# A nanobody against a Mycolicibacterium DNA ligase

The target is an ATP-dependent DNA ligase from Mycolicibacterium, possibly a single domain of it. The site is made mostly of loops, next to a short stretch of strand.

Target sequence: MRATTEAVIVGAFAGHRGEVGTLVLAAHDEAGQLVLLGQVGTGFSGAERRRLATLLAGTEVSAPPVAVGASMSGVQWFKPRYVGEVAYREYHAGKGLRHASWKGLRSEPASGVCLPRDAGAAPG

Starting nanobody (VHH): QVQLQESGGGLVQPGGSLRLSCAASGSISGFRSVGWYRQDPGKGRELVALIKMFGTTKYAGSVKGRFTISRDNAKNTVYLEMSSLKPEDTAVYYCNANLNLGGGGTEDFWGQGTQVTVSS

Predicted starting complex, target first:
């Protein structure tokens, strides 16, 4: 059984054919800041990839809408507007989602999307 | 790094048409934008047209309605269809690919340029 979470789309890598490939995802932390949640590269149909390209077109931004801690060369950033749902095994702060799979777009407002429980928070 | 090679320039009469091609040595699908700039002697390069990563296009106002940019990601090639050419379109045309870097910067890759001359 895998957990699910809502996630804000903030970026994407293109695949070899120019399709939407891997999505870069974000959510709000306890302070209300939009932070990186992880990436998802599987669970998309071809039709979903085309729909995502259409929806995200026109929302491109040159600066990432989240604080970036590592090099993410080749990402196209987007305004933090569209929300989807992903299934995943675990979330670890600083590392992201493990084994994420896309489950589809959702109509929830991006401002209400929060980080899931940090599986690695206990020792500390 | 990608290498870019333009072709299709030449001499054409006012009102004429040309098609420019830009062949890339590798994948262009991951670039923030690919497109065309042009340069008159003694001036900086100006944007003519570009295609963003997921298909949105942008044109300089002076070429809207006359020029059409397209790309073929499978062939790693960018095209500029130019019609209703005017003497002021005379310039060296450069293919450009622009890459988002991690941390918010960008990097440009340029071709060698191809001359377009519009003259009677």
């Amino acid at each position: 059984m895998r957990a699910t979470t809502e996630a804000v789309i903030v970026g994407a890598f293109a695949g070899h054919r120019g399709e939407v490939g891997t999505l870069v995802l974000a959510a709000h932390d306890e302070a209300g800041q939009l932070v990186l949640l992880g990436q998802v590269g599987t669970g998309f149909s071809g039709a979903e990839r085309r729909r995502l390209a259409t929806l995200l077109a026109g929302t491109e931004v040159s600066a990432p809408p989240v604080a970036v801690g590592a090099s993410m060369s080749g990402v196209q950033w987007f305004k933090p507007r569209y929300v989807g749902e992903v299934a995943y095994r675990e979330y670890h702060a600083g590392k992201g989602l493990r084994h994420a799979s896309w489950k589809g777009l959702r109509s929830e407002p991006a401002s209400g999307v929060c980080l899931p429980r940090d599986a690695g928070a206990a020792p500390g | 790094q990608v290498q870019l090679q333009e072709s299709g320039g030449g001499l054409v009469q006012p009102g004429g048409s040309l098609r420019l091609s830009c062949a890339a040595s590798g994948s262009i699908s991951g670039f923030r934008s690919v497109g065309w700039y042009r340069q008159d002697p003694g001036k900086g390069r100006e944007l003519v047209a570009l295609i963003k990563m997921f298909g949105t296009t942008k044109y300089a106002g002076s070429v809207k309605g006359r020029f059409t940019i397209s790309r073929d990601n499978a062939k790693n090639t960018v095209y500029l269809e130019m019609s209703s050419l005017k003497p002021e379109d005379t310039a060296v045309y450069y293919c450009n690919a622009n890459l988002n870097l991690g941390g918010g910067g960008t990097e440009d890759f340029w071709g060698q340029g191809t001359q377009v001359t519009v003259s009677s």

All structures and outcomes here are computed, so each change in binding is a prediction rather than a measurement. Numbering runs sequentially along each chain, without an antibody scheme. Substitutions are always in the binder, and each variant is built from and compared with the template, the best design so far.

## CDR2 and the flanking loops

The first variant is K52M+F54L+L99I. Binder F54 rests against target A12, A14, E19, V20, Q76 and F78, while K52 grazes target E60 and L99 skims target S73 and G74. Predicted affinity falls sharply, and no reliable complex emerges. Leucine may fill this largely nonpolar patch less well than an aromatic ring, though the substitutions cannot be separated.

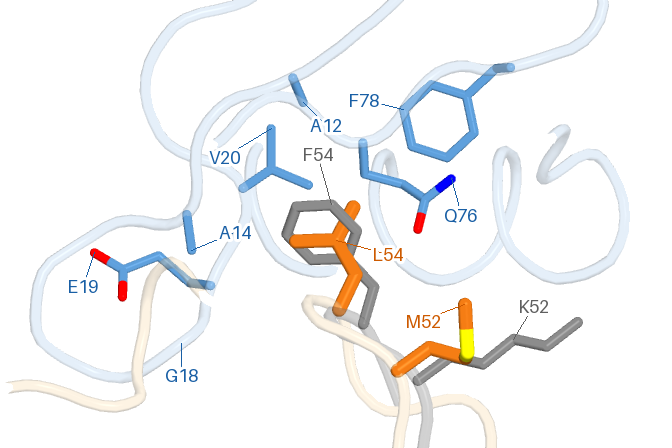
F54L and K52M (old side chains gray, new orange) with target A12, A14, V20, Q76 and F78 (blue). Here and below, any dashes link polar atoms that lie close in one sampled model; some don't hold up in repeat predictions, and the text doesn't count them.

R32N+K52S replaces an arginine lightly touching target S62 and Q76, and the lysine near target E60. It is predicted to be severely damaging. The binder's placement becomes uncertain, perhaps because two positive charges disappear near an acidic residue.

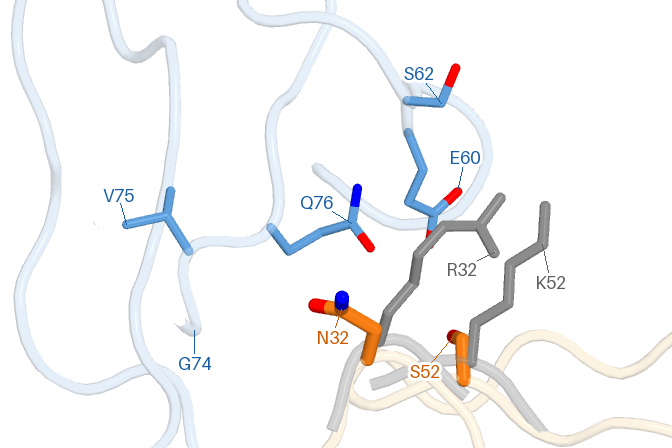
R32N+K52S overlaid on the template's pose, near target E60, S62 and Q76.

In S27Y+L99Y, the old serine has no lasting contact and the leucine only brushes target S73 and G74. Predicted affinity rises, and this becomes the template. Y27 lies against target H16, and Y99 against target S73 and G74. Binder T56 gains a hydrogen bond to the target G58 backbone, and F54 trades target E19 for A53. Either ring could help by covering surface that the smaller residues scarcely reach.

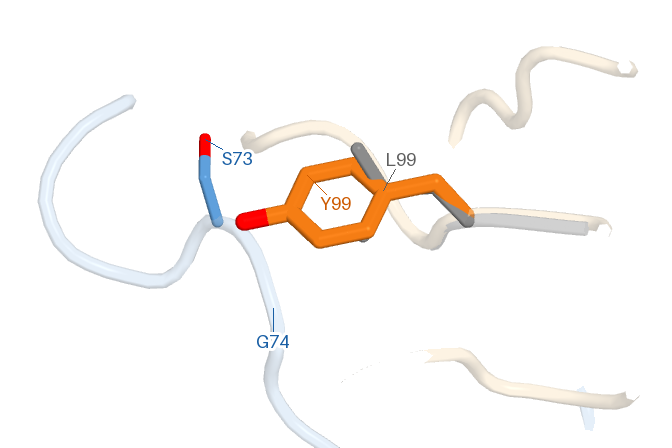
L99Y beside target S73 and G74.

## CDR1, position 56 and position 100

S29L+T56G+N100S alters three hydrogen-bonding residues. S29 bonds to the target G15 backbone and contacts H16, T56 bonds to target G58 and E60, and N100 to the backbone of target G74 and V75. Predicted affinity drops steeply. With no dependable pose, the combined loss of polar contacts is only a possible cause.

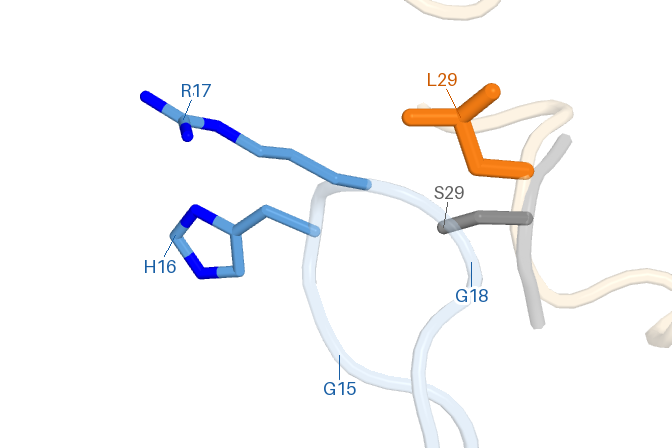
S29L overlaid on the template's pose, near target G15, H16, R17 and G18.

S29L+N100S changes the same partners of target G15, H16, G74 and V75 but leaves T56 alone. The pair is predicted to be very damaging. S100 keeps the bonds to the target backbone, but L29 only skims the target loop around H16. The binder shifts, losing contacts with target A53, G58 and E60. Leucine may fit poorly while binder Y27 occupies target H16, so the cost could be specific to this template.

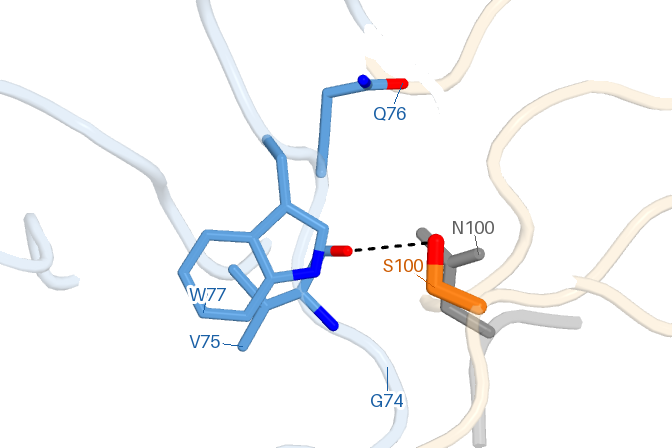
N100S with target G74, V75, Q76 and W77.

G30R+T56V+N100V replaces a glycine grazing target G74, along with the residues bonded to target G58 and E60 and to G74 and V75. A large fall in predicted affinity follows, with no trustworthy pose. Valine side chains cannot form hydrogen bonds, and arginine may crowd CDR1.

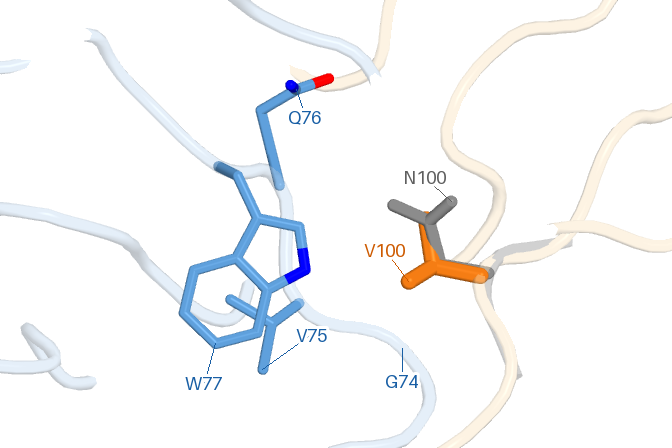
N100V with target G74, V75, Q76 and W77.

Y27V+T56S+N100S shrinks the ring on target H16, the threonine at target G58 and E60, and the asparagine at target G74 and V75. It is predicted to be advantageous, and all three are carried forward. V27 has no stable contact, S56 only brushes target A57 and E60, and S100 keeps the backbone bonds while settling against target G74. Binder S29 loses its bond to target G15, but K52 forms a salt bridge with target E60, R32 meets target S62, and F54 exchanges target A53 for F13. Smaller side chains may let the whole binder seat better.

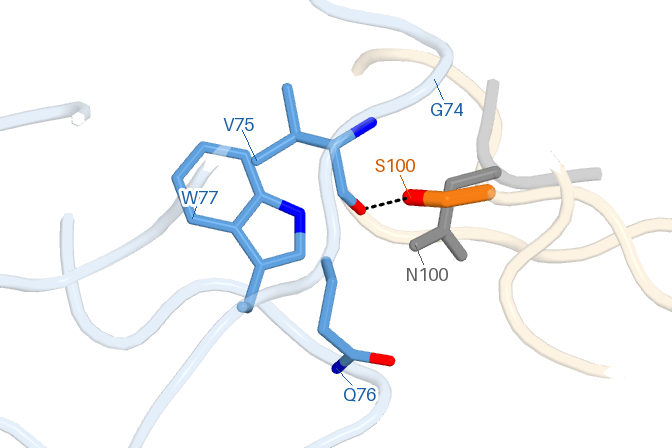
N100S beside the target stretch from G74 to W77.

## CDR2 and CDR3

K52F+F54Q+L101T changes the lysine paired with target E60, the ring on the target patch around A14 and F78, and a leucine grazing target M72 and S73. Predicted affinity falls far below the template's. No convincing pose remains, plausibly because both the salt bridge and the nonpolar packing are disrupted.

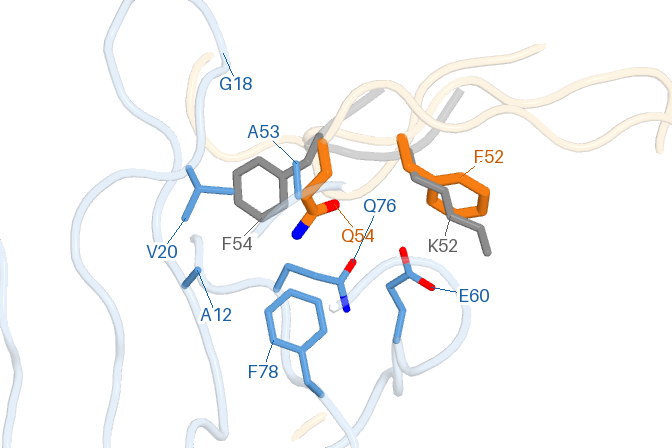
F54Q and K52F overlaid on the template's pose, with target A12, V20, E60, Q76 and F78.

S100N+L101I acts on the serine at target G74 and V75 and the leucine near target M72 and S73. This is predicted to be damaging. N100 keeps the backbone bonds, but Y99 loses its packing with target S73, and G103 its backbone hydrogen bond with target G69. A longer residue at 100 or a β-branched one at 101 may displace CDR3.

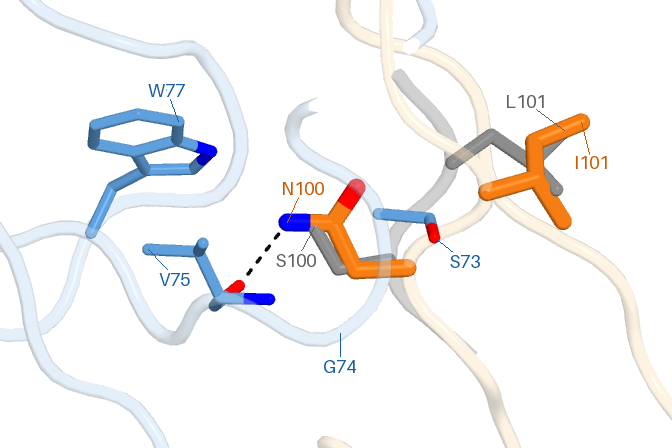
S100N+L101I with target S73, G74, V75 and W77.

In M53F+S100D, the old methionine lies against target A14 and Q76, and the serine against target G74 and V75. The predicted damage is severe, and the binder has no clear placement. A rigid ring may not fit where methionine bends, and aspartate may be repelled by backbone carbonyls.

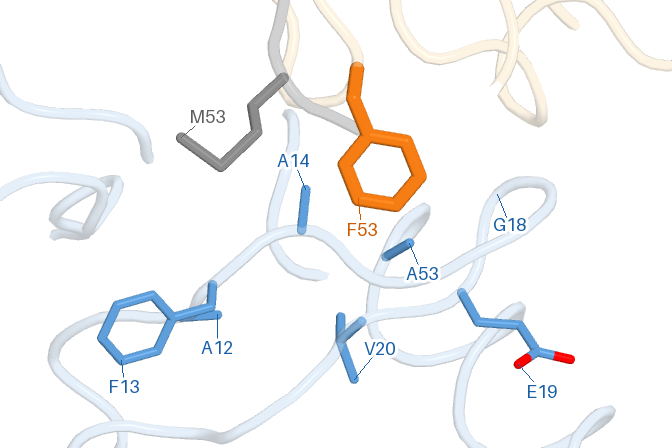
M53F with target A12, F13, A14, E19 and V20.

K52G+G102W removes the side chain paired with target E60 and enlarges a glycine skimming target G69, A70, M72 and S73. Predicted affinity falls heavily. No reliable structure shows why, but the missing charge or the bulky indole could be responsible.

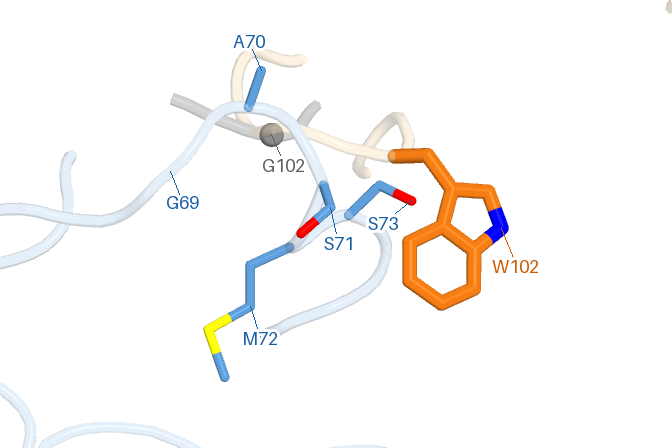
G102W overlaid on the template's pose, near target G69, A70, S71, M72 and S73.

F54Y+G102N adds a hydroxyl to the ring on the target's nonpolar patch and replaces the same glycine near target M72. The variant is predicted to be strongly damaging and yields no credible pose. Burying the hydroxyl may be costly, or CDR3 may need glycine's flexibility.

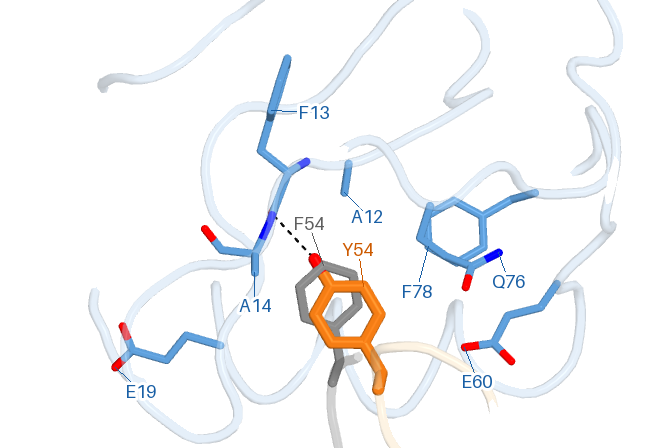
F54Y with target A12, F13, A14, Q76 and F78.

M53F+G102A+G104S alters the methionine on target A14 and Q76, the glycine near target M72, and another brushing target S62, A63 and P64. Predicted affinity falls greatly, leaving the pose unresolved. M53F and the loss of G102 each recur from earlier damaging variants, which makes both suspects, though neither is tested alone.

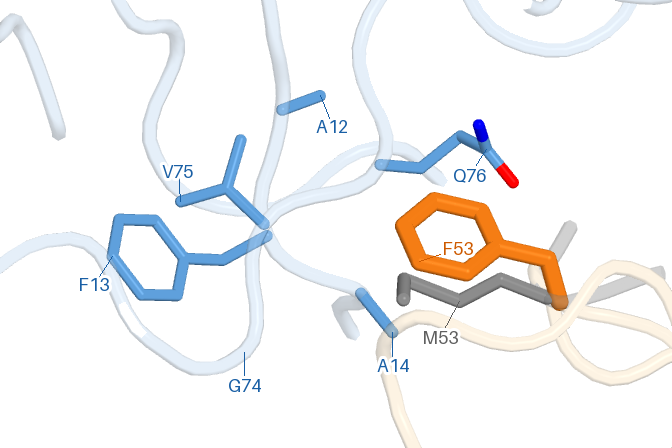
M53F with target A12, F13, A14, G74, V75 and Q76.

## CDR1 and CDR3

V27S+S29L replaces a valine with no steady partner and a serine grazing target A14, G15, H16 and G18. Predicted affinity rises, and the pair enters the template. S27 stays free, while L29 leans on target H16. Leucine against the imidazole ring is the likely gain. Unlike the earlier S29L variants, this one has no Y27 competing for that histidine, which may explain the difference.

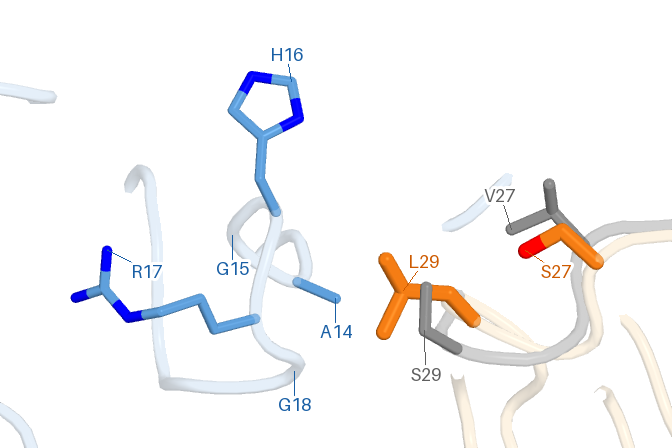
V27S+S29L near target A14, G15, H16, R17 and G18.

L29S+G104S changes the leucine on target H16 and the glycine near target S62, A63, P64 and V68. It is predicted to be damaging. S29 makes only light contact, and S104 remains peripheral. New hydrogen bonds from binder S56 to target E60 and from the G102 backbone to target W77 apparently do not compensate, which suggests that the leucine's packing matters.

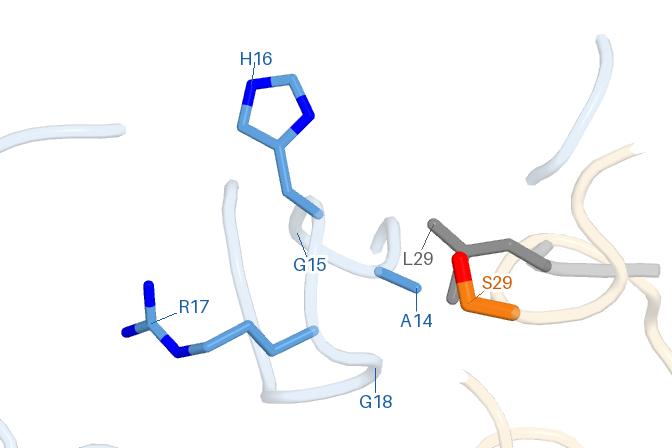
L29S near target A14, G15, H16, R17 and G18.

R32H+S100W replaces the arginine against target S62 and the serine now hydrogen-bonded to target G74, V75 and W77. Predicted affinity falls drastically, and the complex cannot be placed with confidence. Tryptophan is probably too large for this close approach, and histidine may lack arginine's reach.

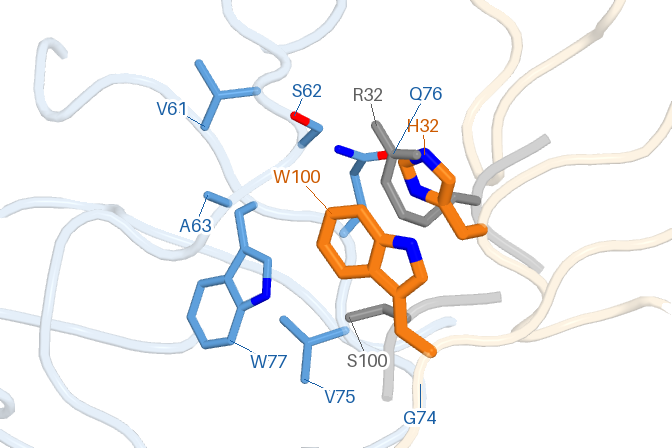
R32H+S100W with target S62, G74, V75, Q76 and W77.

## The whole interface

The best design is the template produced by V27S+S29L. It differs from the start by S29L+T56S+L99Y+N100S, has a confidently modelled interface, and is predicted to bind far better.

Final sequence: QVQLQESGGGLVQPGGSLRLSCAASGSILGFRSVGWYRQDPGKGRELVALIKMFGSTKYAGSVKGRFTISRDNAKNTVYLEMSSLKPEDTAVYYCNANYSLGGGGTEDFWGQGTQVTVSS

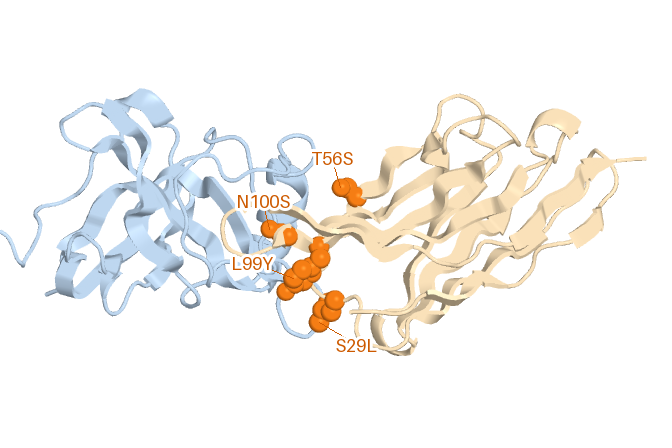
The final complex, with the target pale blue, the binder pale orange and side chains that differ from the start as orange spheres.

The predictions favor a CDR2 with phenylalanine at 54 on the target patch around A12, F13, A14, V20 and F78, flexible methionine at 53 against target A14 and Q76, and lysine at 52 paired with target E60. In CDR3 they favor tyrosine at 99 over target S73 and G74, a small, neutral, polar residue at 100 bonding to target G74, V75 and W77, and a glycine-rich stretch that lets binder G103 meet the target G69 backbone. In CDR1 they favor arginine at 32 on target S62 and a single sizeable side chain, here L29, on target H16.

They disfavor variants that remove the charge at 52, replace M53 or F54, put bulk or negative charge at 100, or add side chains at 102 or 104. Because every variant combines substitutions, these preferences are inferences, and S29L and N100S show that a substitution can appear in both advantageous and damaging predictions depending on its neighbors.